Interviewer: How does the starting nanobody sit on its target, a RelE/ParE family toxin of a type II toxin-antitoxin system from Bacteroidota?

Target: MARQIRYSVRASEEQEKLYEYLLVKFGEITVIETDQVIEKIKKQLTNMPFLGKTVKRKNWRLRYVIVKKKLKIYYRINKEYIEIASFRDVRMNPKTLNLKF

Starting nanobody: DVQLVESGGGLVQPGGSLRLSCAYSGSTSSLRFMDWYRQAPGKERELVAGILRFKFRKADSTNYADSVKGRFTISRDSAKNTVYLQMNSLKPEDTAVYYCNAIRLGGGARESYWGQGTQVTVSS

Predicted structure:
Amino acid sequence: MARQIRYSVRASEEQEKLYEYLLVKFGEITVIETDQVIEKIKKQLTNMPFLGKTVKRKNWRLRYVIVKKKLKIYYRINKEYIEIASFRDVRMNPKTLNLKF
Amino acid sequence: DVQLVESGGGLVQPGGSLRLSCAYSGSTSSLRFMDWYRQAPGKERELVAGILRFKFRKADSTNYADSVKGRFTISRDSAKNTVYLQMNSLKPEDTAVYYCNAIRLGGGARESYWGQGTQVTVSS
């Protein structure tokens, strides 16, 4: 039973910021390739929701995956859907994450 | 399903200007790249200018091939479902068939859509 993907407002805005950065620095092909990798990960998450690492052990539903060794995708597992919660650079301080549990 | 129709091509003298239009229709809400390509005889199709469309940011992001920077301007009018390419200071090297292309993000490369093309000829 695959859950559907949905985005938080924060994640949608962060993905657009990422894509603008990639377009300006690396060009259109890099944006398209990055989008394809993210879509593959999202499909994997619908089939294997526990693929990512937990953010806090007490909350098994909030997880992240690392993409291209540079990008963390944070997501929440819900009964009916998987919510993409945030896109962050892997070098960002985890204490500034500020996601609700 | 997406349809793209180019217009505005023609014959122009070097140093002249043309404005190309690409009207798009159909299931357009998920289209994110709206691009102009060109192909001269015997050459590969090349990106000329592109728009990355945003839902949540104030302005779209644009990019250009080095050969056209400062001469060509891509723009979008969402009310008219149209993308434009303003071409100034035209050179014989700009002679090509110009194609409108739209790309749906979230679906991969096979979800790009092409118009039939419009001829631009720059000759003295």

Designer: It lies across a helical, acid-rich surface. Numbering runs sequentially along each chain. In CDR1, F33 rests on target L23, E28, V31 and I32. In CDR2, L52 touches target Y19 and L23, residues 54 to 57 gather around target E16, and R57 forms a salt bridge with target E20. In CDR3, I103 meets target I32, L105 lies against target Y19 and D35, and G106 makes a backbone hydrogen bond to that aspartate.

All structures and binding effects here come from computer prediction, not laboratory measurement. Each candidate is compared with the parent, the best design up to that point.

Interviewer: What happens with L52G/F56M?

Designer: That candidate is a poorer predicted binder, with no reliable pose. Glycine removes the side chain that touches target Y19 and L23, while methionine replaces the ring lying along target S12, E13 and E16. Either loss could matter.

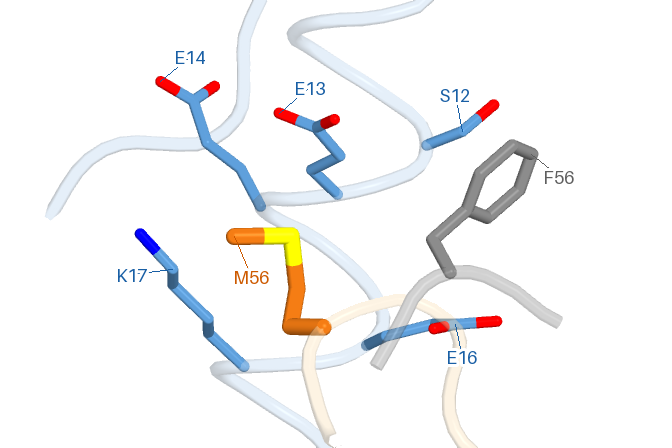
F56M is overlaid on the parent's pose near target S12, E13 and E16, with the old side chain gray, the new one orange and target residues blue. The close-ups each come from a single predicted structure, whose polar contacts are dashed; the text follows the consensus of the predictions, so the two can differ.

Interviewer: And L105Y?

Designer: It is a much poorer predicted binder, and its placement is uncertain. The parent's leucine fits against target Y19 and D35, where a larger, rigid ring with a hydroxyl may be hard to accommodate.

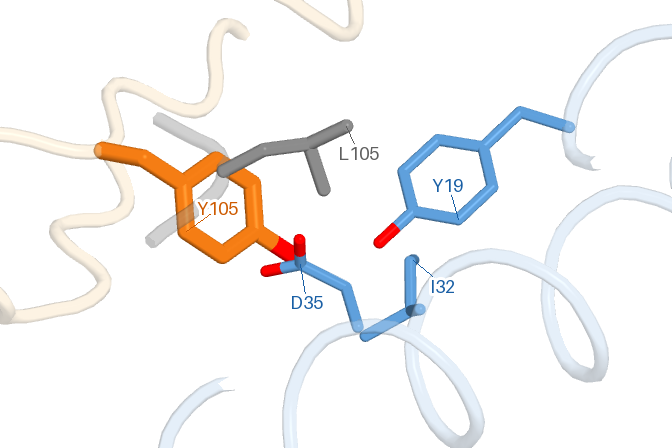
L105Y is overlaid on the parent's pose beside target Y19, I32 and D35.

Interviewer: How does F33L/K55R/F56Y compare?

Designer: Predicted binding is about unchanged, so the parent stays. Of the phenylalanine's partners, L33 keeps only target E28. R55 and Y56 preserve the backbone hydrogen bonds to target E16, which need no particular side chain, and Y56 packs as the old ring does.

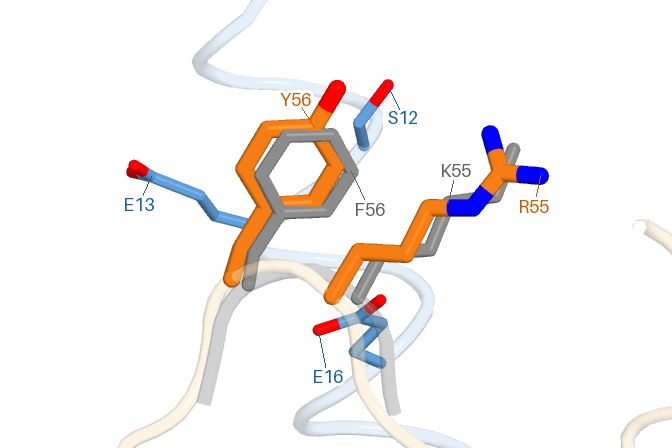
F56Y and K55R appear with target S12, E13 and E16.

Interviewer: What about F33I/F56Y?

Designer: This is a better predicted binder and becomes the parent. I33 touches target E28 and I32, giving up L23 and V31, while Y56 keeps the existing contacts. Unlike leucine, isoleucine reaches target I32, so its shape may suit the spot, but neither mutation is tested alone.

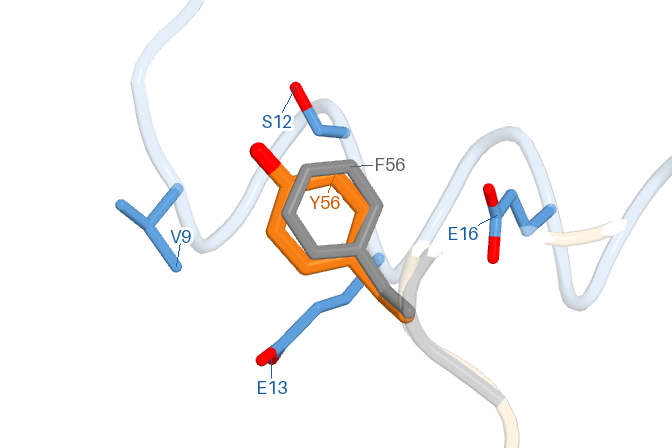
F56Y is shown beside target V9, S12, E13 and E16.

Interviewer: What does L105I do?

Designer: It makes a much poorer predicted binder, without a dependable pose. Isoleucine matches leucine in size and hydrophobicity but branches nearer the backbone, which suggests that shape matters against target Y19 and D35.

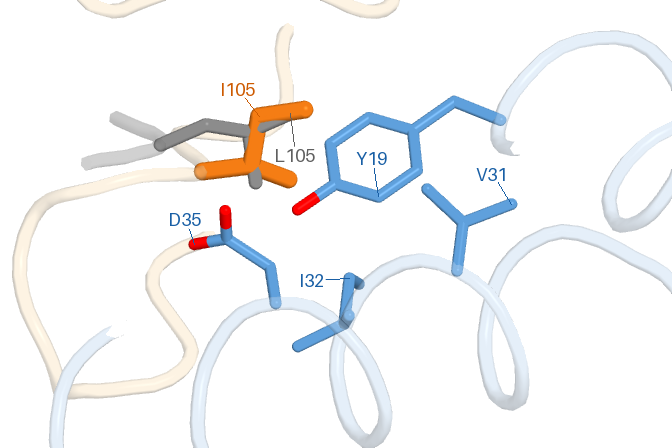
L105I is shown with target Y19, V31, I32 and D35.

Interviewer: And L52V/F54W/L105Y?

Designer: The result is a far poorer predicted binder that cannot be placed with confidence. Valine shortens the side chain facing target Y19 and L23, and tryptophan enlarges the ring on target E16 and E20. L105Y is already damaging alone, so this says little about the other two.

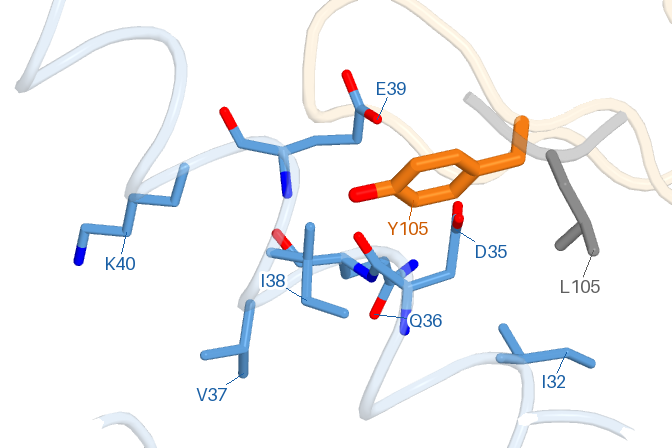
L105Y is overlaid on the parent's pose, with target residues including I32, D35 and E39.

Interviewer: Where does R110Y land?

Designer: It is neither a better nor a poorer predicted binder, and is not kept. The CDR3 arginine only grazes target I32 and Q36. Tyrosine settles against I32, as binder L105 now does too, but the extra packing brings no clear gain.

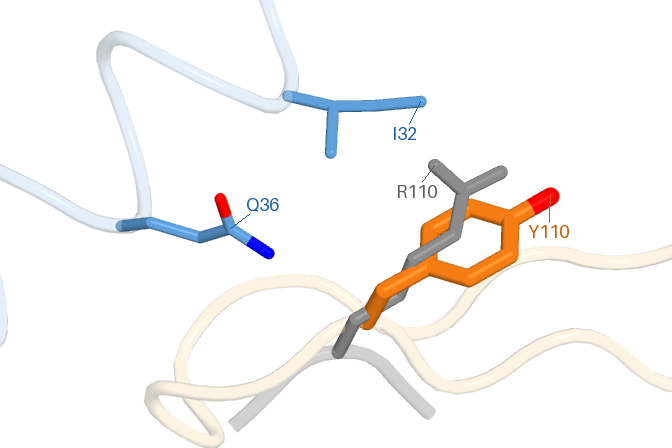
R110Y appears next to target I32 and Q36.

Interviewer: How about I33V?

Designer: That gives a much poorer predicted binder, with no trustworthy pose. Valine is one carbon shorter and may fail to reach target E28 and I32. Leucine misses I32 in an earlier candidate without such a penalty, though, so that contact alone does not explain it.

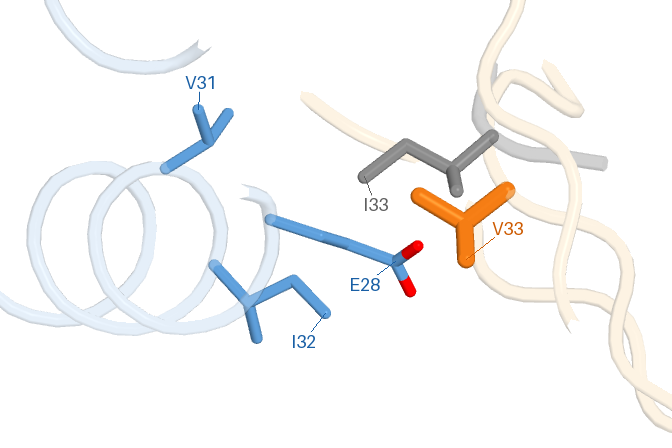
I33V is shown with target E28, V31 and I32.

Interviewer: What comes of K55R/R57H?

Designer: A poorer predicted binder. H57 has no lasting contact, losing the salt bridge to target E20 and the backbone bond to target E16. R55 only brushes E16, and binder Y56 lets go of target E13 and E16. Histidine, shorter and mostly uncharged, is the likelier cause, since K55R also appears in a candidate that holds level.

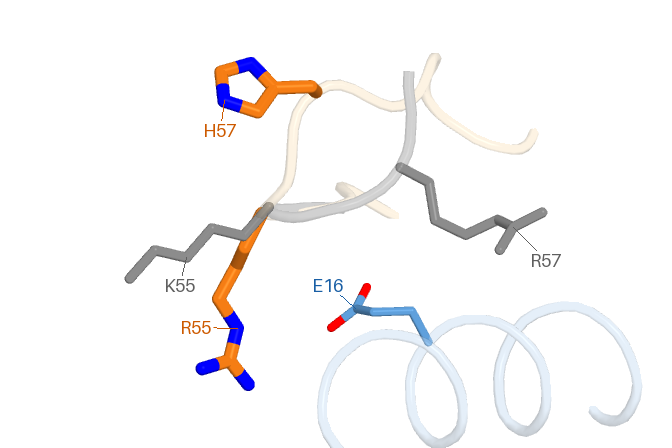
R57H and K55R are shown near target E16, with the parent overlaid on the new pose.

Interviewer: And R32K/G107Q/R110Y?

Designer: Together they make a better predicted binder, which takes over as parent. K32 loses the arginine's faint touch on target E16, Q107 skims target E39 as glycine does, and Y110 rests on target I32. Binder G108 gains a backbone hydrogen bond to E39. R110Y alone is neutral, so the gain seems to need at least one of its companions.

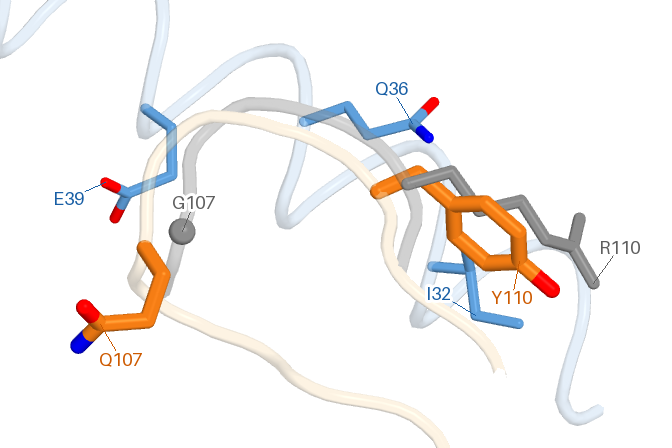
R110Y and G107Q appear with target I32, Q36 and E39.

Interviewer: How does F54N/R57Y fare?

Designer: It is a far poorer predicted binder. N54 trades packing on target E16 and E20 for a hydrogen bond to E20. Y57 keeps only its contact with target K17, losing the salt bridge. Binder Y110 gains target Q36, but I33 slips off target I32 and Y56 loses its bond to E16. The new hydrogen bond apparently cannot replace a ring and a charge.

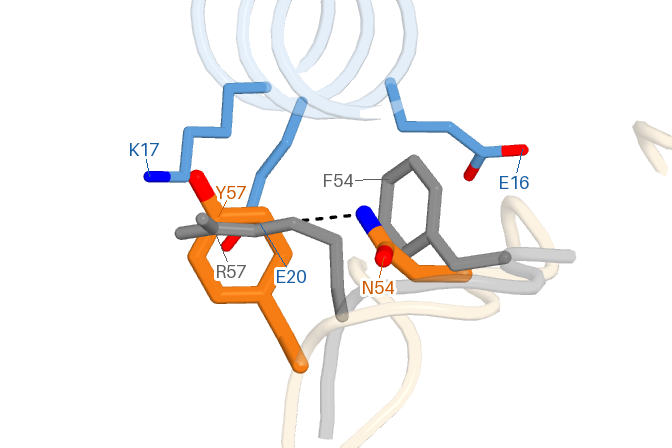
R57Y and F54N are shown with target E16, K17 and E20.

Interviewer: What about R57Y/G106N/Q107N?

Designer: This combination is a much poorer predicted binder, lacking a convincing pose. Tyrosine removes the charge that pairs with target E20. Asparagine at 106 may restrict the backbone that bonds to target D35, while 107 has only a marginal contact with target E39 to lose. Their effects cannot be separated.

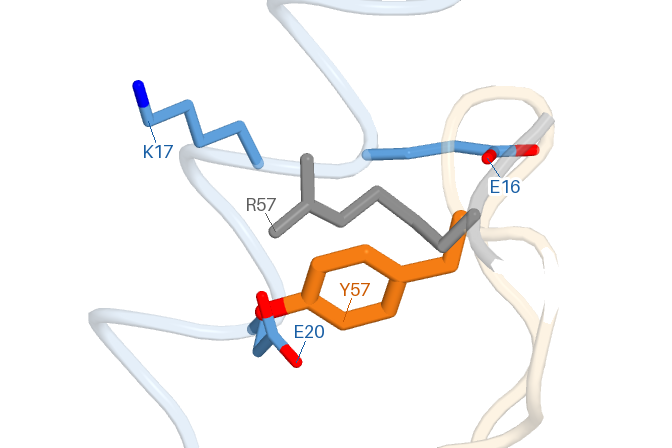
R57Y is overlaid on the parent's pose beside target E16, K17 and E20.

Interviewer: And I103T?

Designer: Threonine there gives a poorer predicted binder. It packs against target I32, which the parent's isoleucine only grazes, along with E28, but binder G108 loses its bond to target E39. A smaller, more polar residue may support CDR3 less well.

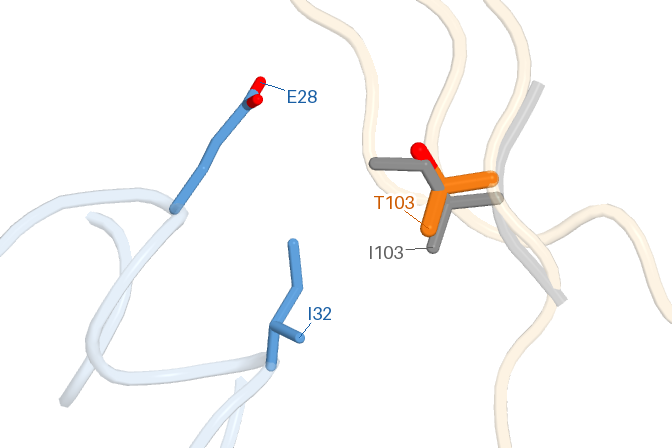
I103T appears with target E28 and I32.

Interviewer: What does A109P do?

Designer: The candidate is a better predicted binder and is carried forward. Neither alanine nor proline makes steady contact with the target, but neighbouring Y110 now packs on target Q36. Proline restricts the backbone, so it may hold CDR3 in a useful shape.

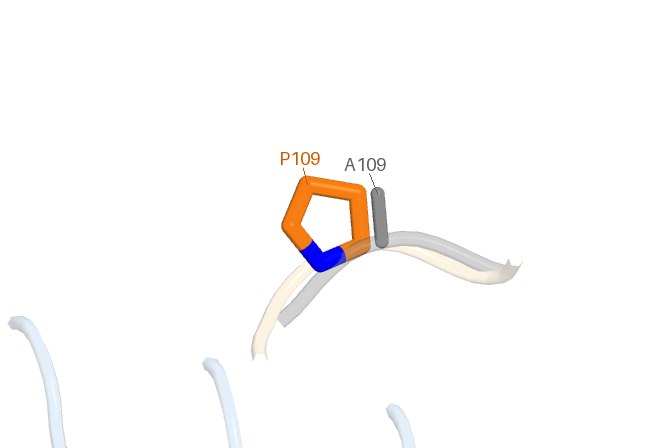
A109P is shown with no target residue close enough to draw.

Interviewer: How does R57N/L105F turn out?

Designer: As a far poorer predicted binder. N57 keeps the backbone bond to target E16 but loses its packing and the E20 salt bridge. F105 adds target V31 to the leucine's contacts, yet binder I33 loses target I32 and G108 loses its bond to target E39. Both the missing charge and the bulkier ring could contribute.

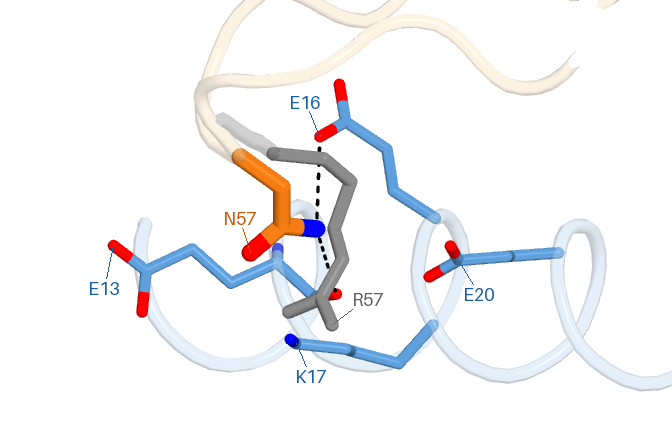
R57N is shown with target E13, E16, K17 and E20.

Interviewer: And G108I?

Designer: It is a better predicted binder and becomes the parent. Isoleucine exchanges glycine's backbone bond to target E39 for packing on E39 and K40, probably against the carbon stretches of those charged side chains. Binder Q107 gains a backbone bond to target Q36, while L105 leaves target Y19.

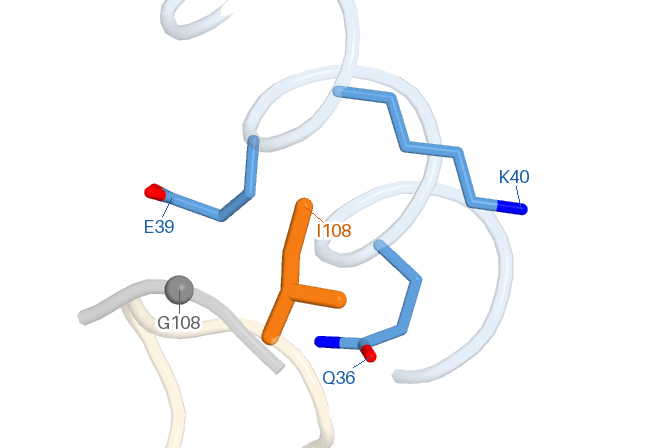
G108I appears beside target Q36, E39 and K40.

Interviewer: Which design comes out best overall?

Designer: The one carrying R32K/F33I/F56Y/G107Q/G108I/A109P/R110Y. It is a far better predicted binder than the start, with a confidently modelled interface.

Final nanobody: DVQLVESGGGLVQPGGSLRLSCAYSGSTSSLKIMDWYRQAPGKERELVAGILRFKYRKADSTNYADSVKGRFTISRDSAKNTVYLQMNSLKPEDTAVYYCNAIRLGQIPYESYWGQGTQVTVSS

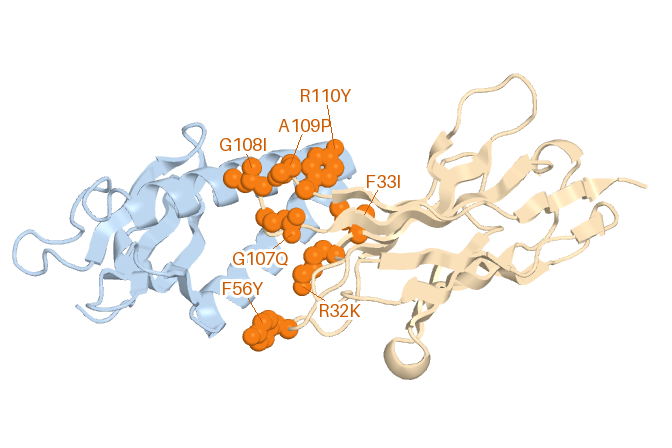
The final complex has the target in pale blue, the binder in pale orange and side chains that differ from the start as orange spheres.

Interviewer: So what does this target want from a binder?

Designer: The predictions favor closely fitted packing along its helices, supported by backbone hydrogen bonds to target E16, D35 and Q36. In CDR2, that means an aromatic ring at 56 along target V9 to E16, and arginine at 57 paired with target E20. Every candidate replacing that arginine fares worse, though each carries other mutations. L52 and F54 supply packing and are best retained, with the same caveat.

Around target I32, the predictions favor isoleucine at binder 33 and 103 and leucine at 105. Further along CDR3, they favor a hydrophobic side chain at 108 against target E39 and K40, and proline at 109, in a loop that keeps G106 and carries Y110.

The substitutions to avoid are valine at 33, threonine at 103, and isoleucine or tyrosine at 105. Even conservative changes can be costly in these predictions, and an added contact does not by itself make a better predicted binder.